# Editing an antibody against a Variovorax NUDIX hydrolase

Our target was a NUDIX hydrolase from Variovorax: MSISDDTWPFSDAPNVACFTVRSIMNEAAPILLVFHDEDDGAWQMLPGGGADASEAMIVGLKQLVQLDETLVELANLPLGWFARREDKNSPWISRPRAEFPAD

We started from this antibody Fv, its heavy (HC) and light (LC) chains each numbered sequentially: VH: QVQLVQSGAEVKKPGSSVKVSCKASGGGGIVLSISWVRQAPGQGLEYLGYIGFVRDTVRYNQKFKGRVTITADKSTSTAYMELSSLRSEDTAVYYCARGTGGYSPRSGLAYWGQGTMVTVSS VL: DVVMTQSPLSLPVTLGQPASISCRSSQSLLDSDGNTYLYWFQQRPGQSPRRLIYKVSNRASGVPDRFSGSGSGTDFTLKISRVEAEDVGVYYCMQSLEFPLTFGQGTKLEIK

In silico complex, binder last:
């Protein structure tokens, strides 16, 4: 189902700020790692292989949902949690951010 | 798992400068901002300023404007704070700190570095 | 700058007894987004500060439930329901609504 203003599943407004990277927005890298930040309620939408701030950009939440509609599955991801998946066809797995694996 | 690792202690003469580094790692996500806070011996905490990595925003507490310079290397998630024209009252532990996300100073200071002692003496 | 005033500045407490620390801001910390930007930190002797409470009443990860925060507007309280030996240190409130971020003077908690 296409996401529209009438079926918006997030409690956040469609224009809430999200941090992402140029490889997702410009180069079709898959979104594999998502954070819902406890401090300010912002979202981070990232590739699985790592990213740094030199590639960072800010977009609206609706832009990212239009790019990858599987993000609607995370509409209820609690503040302070992350979600990750192996590839764009794998299910999301969600955990508190404190449990993010050490490298 | 978030780690902020600072450069080592410094002993400086009055009138000189010091540059402290802070490398952020771990915890996933992008490092979006780094704040700097200092604590003179036996004293409270004093905010110096921050750098936001996404929009290259730097803001300084006006108390330190003109003497403090905050910079970053985004590719290594490293921030730097340089304090010039050092005086004895600048003797303090200097901390870097960051929130869990966001680039705004309104992000709480969830994670703190180990601190860098800067001693200014003749 | 927003002035943060803590009381008491020194707080001797008997082990197992409750402790209460007050923080007052010179202006409301409530933002138009509905959040109140008030935080509590603990600094044990010889250590870096550690965040205990974010946005008035939310415990940070790993903080024991004997710590609780409350308040609104300009008046805020940190409570420890039963003080333990590891709670010795200095406690700071902080606001992040207005730049620069500002801290209270600190409250030194000691076991008597």
């Amino acid at each position: 189902m296409s996401i529209s203003d009438d079926t918006w599943p997030f409690s956040d407004a469609p224009n809430v700020a999200c941090f992402t990277v140029r490889s997702i927005m410009n180069e079709a890298a898959p979104i594999l790692l998502v954070f819902h930040d406890e401090d300010d309620g912002a979202w981070q939408m990232l590739p699985g292989g790592g990213a740094d701030a030199s590639e960072a950009m800010i977009v609206g939440l609706k832009q990212l949902v239009q790019l990858d509609e599987t993000l609607v599955e995370l509409a209820n991801l609690p503040l302070g949690w992350f979600a990750r998946r192996e590839d764009k066809n794998s299910p999301w797995i969600s955990r508190p951010r404190a449990e993010f694996p050490a490298d | 798992q978030v780690q902020l690792v600072q450069s080592g202690a410094e002993v400086k003469k009055p009138g000189s400068s010091v540059k402290v580094s802070c490398k952020a790692s771990g915890g996933g996500g992008i490092v979006l901002s780094i704040s700097w806070v200092r604590q003179a011996p036996g004293q409270g905490l004093e905010y110096l300023g921050y750098i936001g990595f996404v929009r290259d925003t730097v803001r300084y507490n006006q108390k330190f404007k003109g003497r403090v310079t905050i910079t970053a290397d985004k590719s290594t998630s490293t921030a730097y704070m340089e304090l010039s024209s050092l005086r004895s009252e600048d003797t303090a532990v200097y901390y870097c700190a960051r929130g869990t996300g966001g680039y705004s100073p309104r992000s709480g200071l969830a994670y703190w570095g180990q601190g860098t002692m800067v001693t200014v003496s003749s | 700058d927003v002035v943060m005033t803590q009381s008491p500045l020194s707080l001797p407490v008997t082990l197992g007894q409750p402790a209460s620390i007050s923080c007052r801001s010179s202006q409301s910390l409530l933002d138009s987004d509905g959040n109140t930007y008030l935080y509590w930190f603990q600094q044990r002797p010889g250590q870096s500060p550690r965040r205990l409470i974010y946005k008035v009443s939310n415990r940070a990860s790993g903080v024991p439930d004997r710590f609780s925060g409350s308040g609104s507007g300009t008046d805020f309280t940190l409570k420890i329901s039963r003080v333990e030996a590891e709670d010795v240190g200095v406690y700071y409130c902080m606001q992040s609504l207005e730049f620069p971020l500002t801290f209270g003077q600190g409250t030194k908690l000691e076991i008597k």

Every structure and binding outcome here was computed, and none was checked by experiment.

## HC F53L

We began with HC F53L, in CDR-H2, and predicted binding was stronger. The phenylalanine had rested against target Ala53, which the smaller leucine only grazed. Further away, HC Thr100 and the backbone of HC Gly101 gained hydrogen bonds to target Asp37, so the benefit may have been indirect. This became the running best.

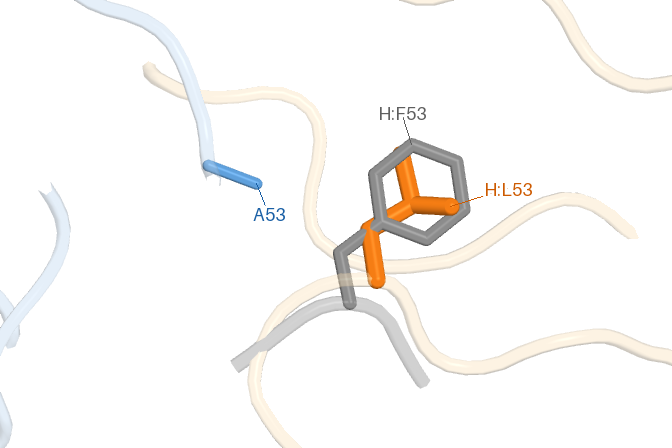
HC F53L beside target Ala53, with the old side chain gray, the new one orange and the target blue. The close-ups each come from a single predicted structure, whose polar contacts are dashed; only those that persist from model to model count as bonds in the text.

## HC T100S

In CDR-H3, HC T100S weakened predicted binding. Serine kept the hydrogen bonds to target Asp37, Asp39 and Arg97 but lost the packing against Glu38. Threonine's methyl group apparently mattered, and a new hydrogen bond from LC Tyr54 to target Glu38 did not compensate.

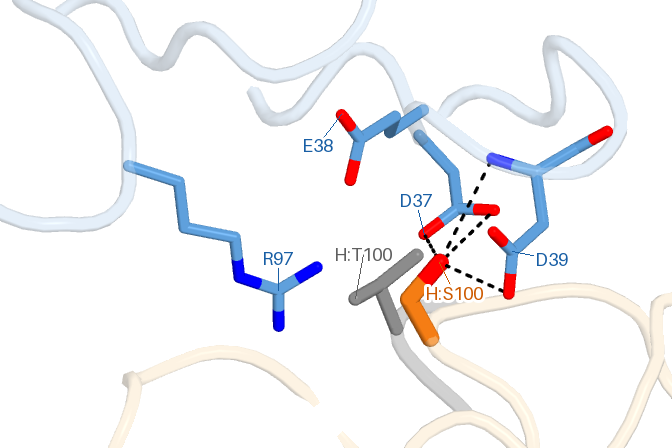
HC T100S with target Asp37, Glu38, Asp39 and Arg97.

## HC I30P

With HC I30P, in CDR-H1, predicted binding was far weaker. Isoleucine had lain against target Leu46, Ala51, Asp52 and Ala53, its backbone hydrogen-bonded to Gln44. Proline kept only Ala51 and Asp52, and the CDR-H3 bonds to target Asp37 went too. Proline restricts the backbone and has no amide hydrogen, either of which could have disturbed this loop.

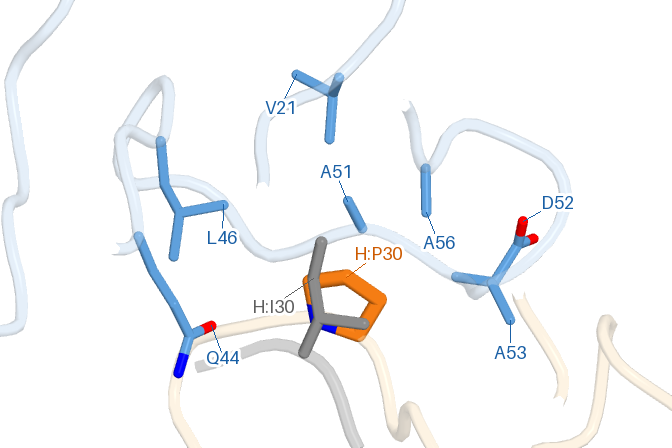
HC I30P among target Gln44, Leu46 and Ala51 to Ala53.

## HC T100K and LC K55A

This round paired HC T100K with LC K55A, in CDR-L2, and predicted binding came out much weaker. The threonine had hydrogen-bonded to target Asp37 and Asp39, and the lysine to the Asp39 backbone. The variant could not be placed reliably on the target, so we could neither read its contacts nor assign blame.

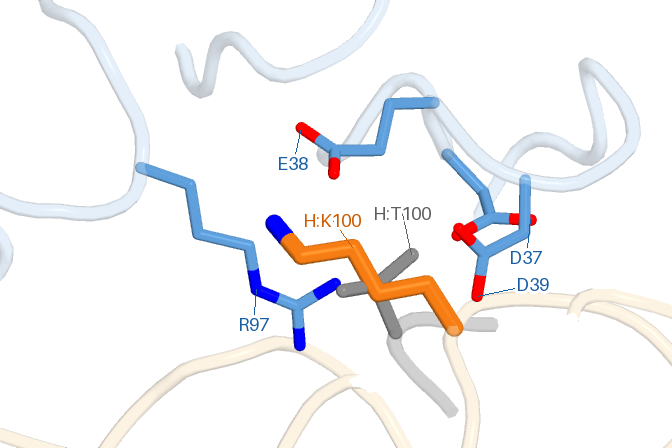
HC T100K laid onto the earlier design's pose, near target Asp37, Glu38, Asp39 and Arg97.

## HC I30V

Back in CDR-H1, HC I30V gave weaker predicted binding. Valine kept the backbone bond to target Gln44 and touched the same neighbours, so the contacts did not explain the drop. Perhaps the shorter side chain filled the space less well. The running best still carried only HC F53L.

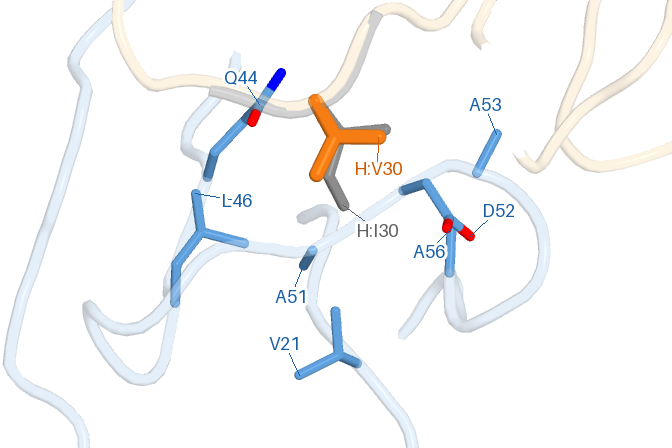
HC I30V with target Gln44, Leu46 and Ala51 to Ala53.

## HC G29S

Next door, HC G29S strengthened predicted binding. Glycine had only skimmed the target, whereas serine settled against target Phe35 and hydrogen-bonded to Arg97. A small polar side chain seemed to suit this gap between an aromatic ring and a charged group. HC Val54 also gained contact with target Ala53, and the edit joined the running best.

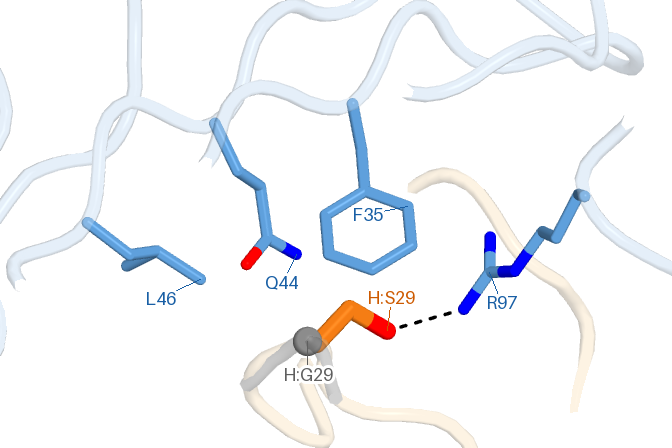
HC G29S with target Phe35, Gln44, Leu46 and Arg97.

## HC G108A

HC G108A, in CDR-H3, left predicted binding about the same. Glycine's backbone hydrogen bond to target Asp39 gave way to a faint touch, suggesting that this bond was dispensable. The running best kept glycine.

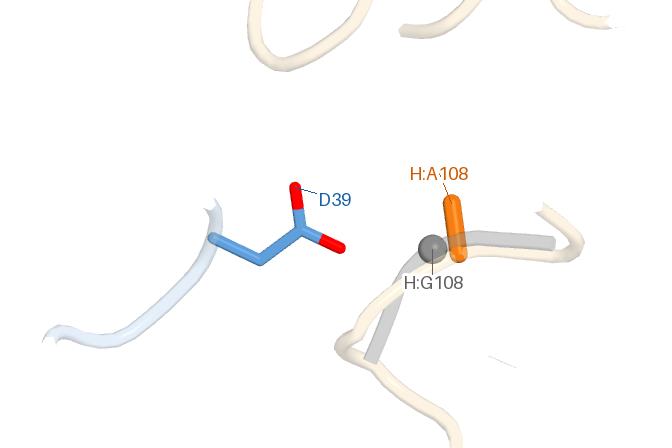
HC G108A beside target Asp39.

## HC S107N and LC K55H

Together, HC S107N and LC K55H made no real difference to predicted binding. In CDR-H3, asparagine hydrogen-bonded to target Asp40, which serine had hardly reached. Histidine preserved lysine's bond to the target Asp39 backbone but not its packing, and HC Tyr103 lost its bond to target Ala17. Gains and losses may have cancelled, and neither edit was kept.

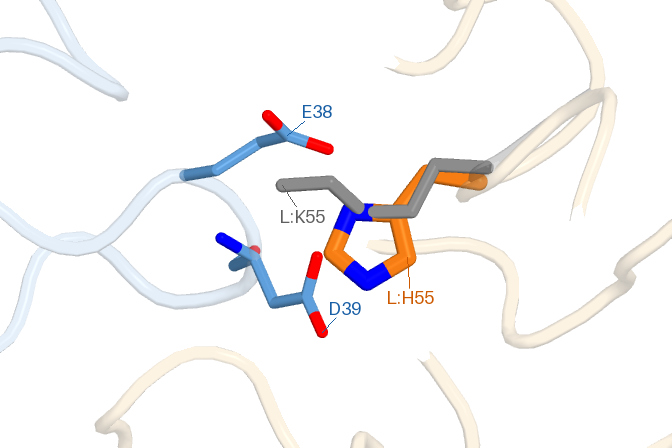
LC K55H beside target Glu38 and Asp39.

## HC T100N and HC G102L

When HC T100N and HC G102L came together in CDR-H3, predicted binding was weaker. Asparagine still bonded to target Asp37 and Asp39, while leucine traded glycine's backbone bond to Asp40 for contact with Phe19. HC Gly101 and HC Tyr103 lost hydrogen bonds too, hinting at a shifted loop, though either edit could have been responsible.

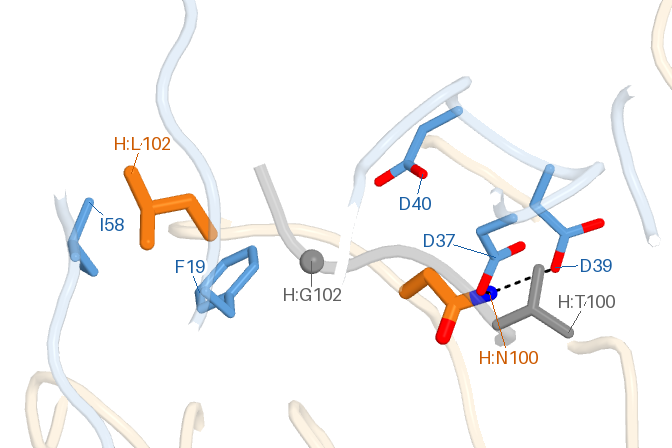
HC T100N and HC G102L near target Phe19, Asp37, Asp39 and Asp40, with the old binder laid onto the new pose.

## HC L32D

HC L32D, in CDR-H1, made predicted binding far weaker. Leucine had leaned on target Phe19, but aspartate left that ring and merely brushed Arg97. The likely cost was replacing a hydrophobic contact with a charge that found no firm partner.

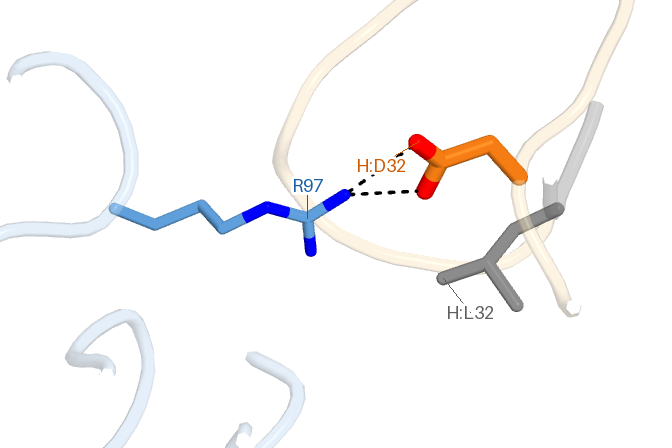
HC L32D near target Arg97, with the old binder laid onto the new pose.

## HC T100V

The next round brought HC T100V, and predicted binding weakened. Valine has threonine's shape without its hydroxyl. It sat against target Glu38, Asp39 and Arg97 and made a backbone bond to Asp39, but the side-chain bonds to Asp37 and Asp39 disappeared. Taken with the serine result, this suggested that both hydroxyl and methyl were useful.

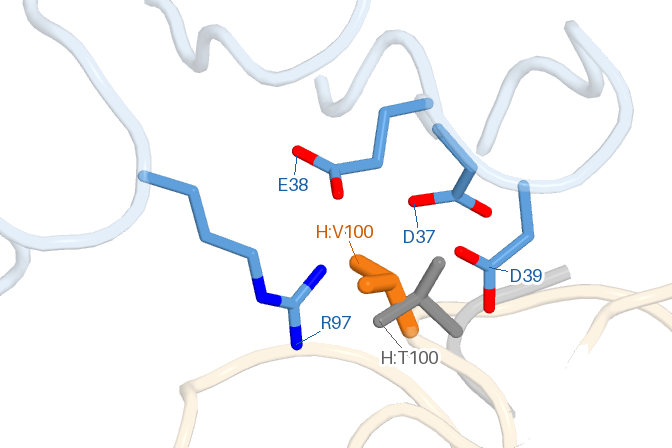
HC T100V with target Asp37, Glu38, Asp39 and Arg97.

## HC L32W

After HC L32W, predicted binding was much weaker. Tryptophan retained leucine's contact with target Phe19 and added Gln44, while HC Val54 lost target Ala53. Those contacts hardly explained so large a drop, although the ring may have been too bulky.

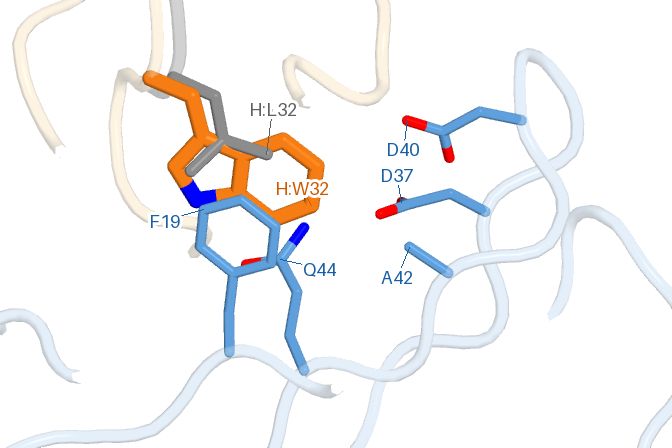
HC L32W with target Phe19, Asp37, Asp40, Ala42 and Gln44.

## HC G101R and LC Y54R

Combining HC G101R with the framework edit LC Y54R left predicted binding far weaker. Glycine's backbone had bonded to target Asp37, and tyrosine had rested on Glu38. Arginines might seem natural partners for those acids, but no trustworthy arrangement of the complex emerged, and we could not separate the edits' effects.

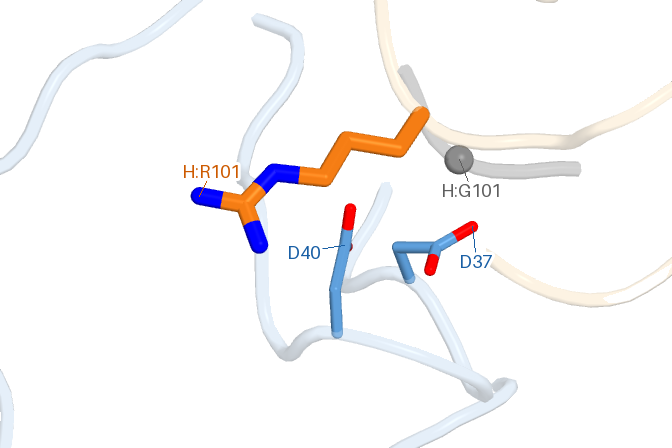
HC G101R near target Asp37 and Asp40.

## HC G99R and LC L101P

With HC G99R in CDR-H3 and LC L101P in CDR-L3, predicted binding grew stronger. Glycine had only grazed target Asp39, and neither the old leucine nor the new residues touched the target steadily. Instead, HC Tyr103 gained contact with target Val16 and a hydrogen bond to the Trp43 backbone, while LC Tyr39 bonded to target Asp39. One or both edits may have repositioned the loops. Both entered the running best.

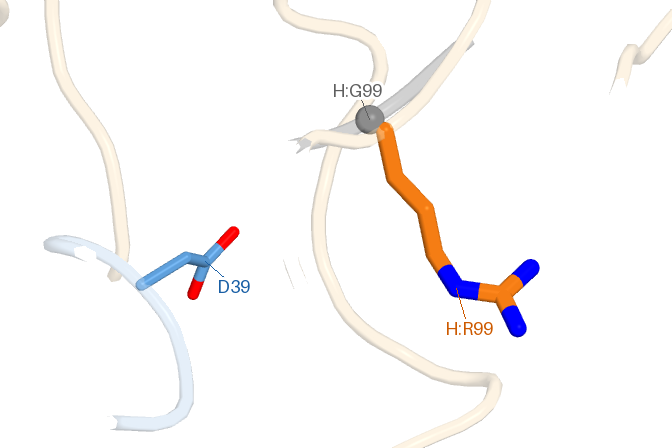
HC G99R near target Asp39.

## HC G102R

HC G102R weakened predicted binding sharply. Arginine kept glycine's backbone bond to target Asp40 but formed no salt bridge. HC Thr100 gained a bond to target Asp39, yet HC Tyr103 lost its bonds to target Ala17 and Asp40. The added bulk may have unsettled that neighbouring tyrosine.

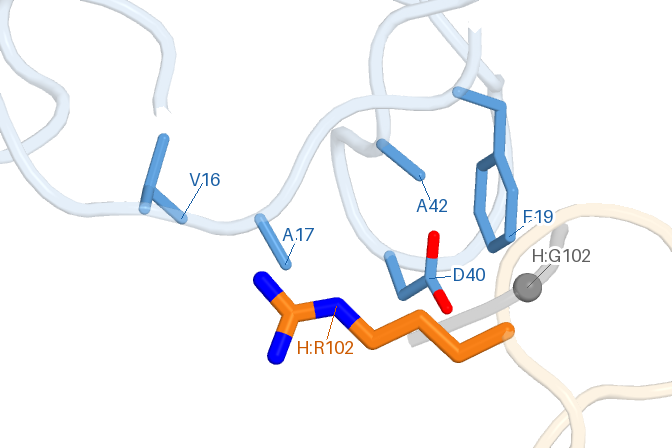
HC G102R with target Val16, Ala17, Phe19, Asp40 and Ala42.

## HC Y103D

One position along, HC Y103D produced weaker predicted binding. Tyrosine had nestled among target Val16, Ala17, Phe19 and Asp40 to Ala42, with hydrogen bonds to Asp40 and the backbones of Ala17 and Trp43. Aspartate managed only a glancing contact with Phe19, and was probably too short and too charged for this pocket.

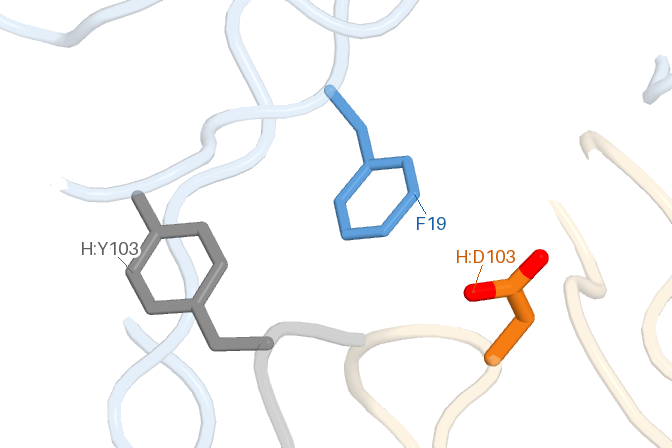
HC Y103D near target Phe19, with the old binder laid onto the new pose.

## HC G102Y

For HC G102Y, predicted binding was weaker. The new tyrosine kept the backbone bond to target Asp40 and reached Phe19 and Ile58. Despite further gains elsewhere, HC Tyr103 lost its own contact with target Phe19 and its bond to Trp43, as though the rings competed for space. Glycine stayed.

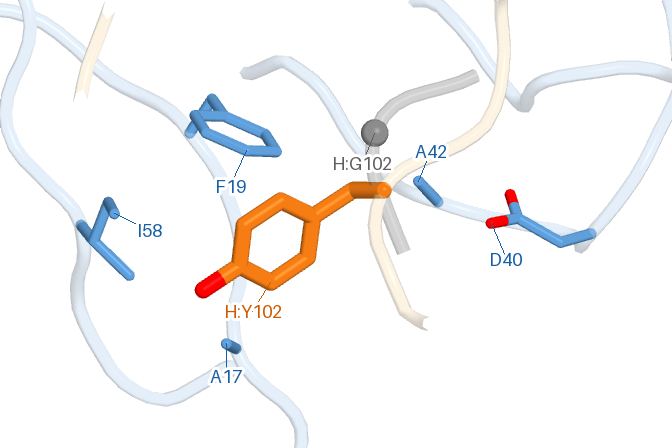
HC G102Y with target Ala17, Phe19, Asp40, Ala42 and Ile58.

## HC G29S, F53L and G99R with LC L101P

The overall best carried these four edits, with a confidently modelled interface and far stronger predicted binding than the start: VH: QVQLVQSGAEVKKPGSSVKVSCKASGGGSIVLSISWVRQAPGQGLEYLGYIGLVRDTVRYNQKFKGRVTITADKSTSTAYMELSSLRSEDTAVYYCARRTGGYSPRSGLAYWGQGTMVTVSS VL: DVVMTQSPLSLPVTLGQPASISCRSSQSLLDSDGNTYLYWFQQRPGQSPRRLIYKVSNRASGVPDRFSGSGSGTDFTLKISRVEAEDVGVYYCMQSLEFPPTFGQGTKLEIK

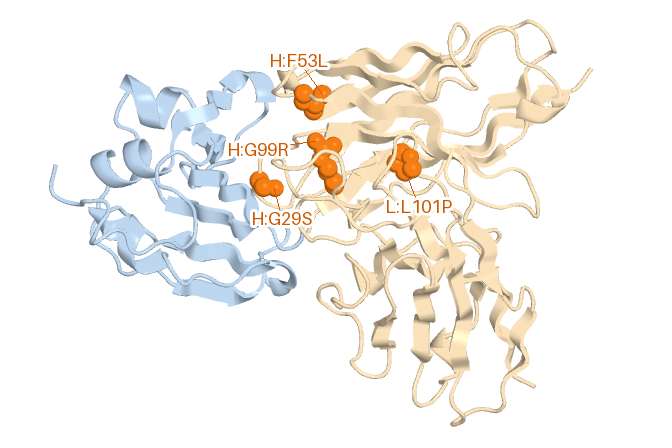
The whole complex, with the target pale blue, the binder pale orange and the edited side chains as orange spheres.

So what did this target want? In CDR-H1, the predictions favored a small hydrogen-bonding side chain, HC Ser29, beside target Phe35 and Arg97. They also favored well-sized aliphatic ones: HC Ile30 against target Leu46 and Ala51 to Ala53, and HC Leu32 against target Phe19. In CDR-H2, they preferred leucine to phenylalanine at HC position 53.

Along the target's acidic stretch from Asp37 to Asp40, they favored hydrogen bonds from HC Thr100 and the backbones of HC Gly101 and Gly102, with the aromatic HC Tyr103 filling the adjoining pocket. HC Arg99 and LC Pro101, tested only as a pair, seemed to help indirectly.

The predictions went against proline or valine at HC position 30, an acid or a large ring at 32, replacements for Thr100, bulk at 102 and an acid at 103. Variants that put new lysine or arginine directly at the acidic stretch also fared poorly, and extra contacts did not pay when they came at the expense of HC Tyr103.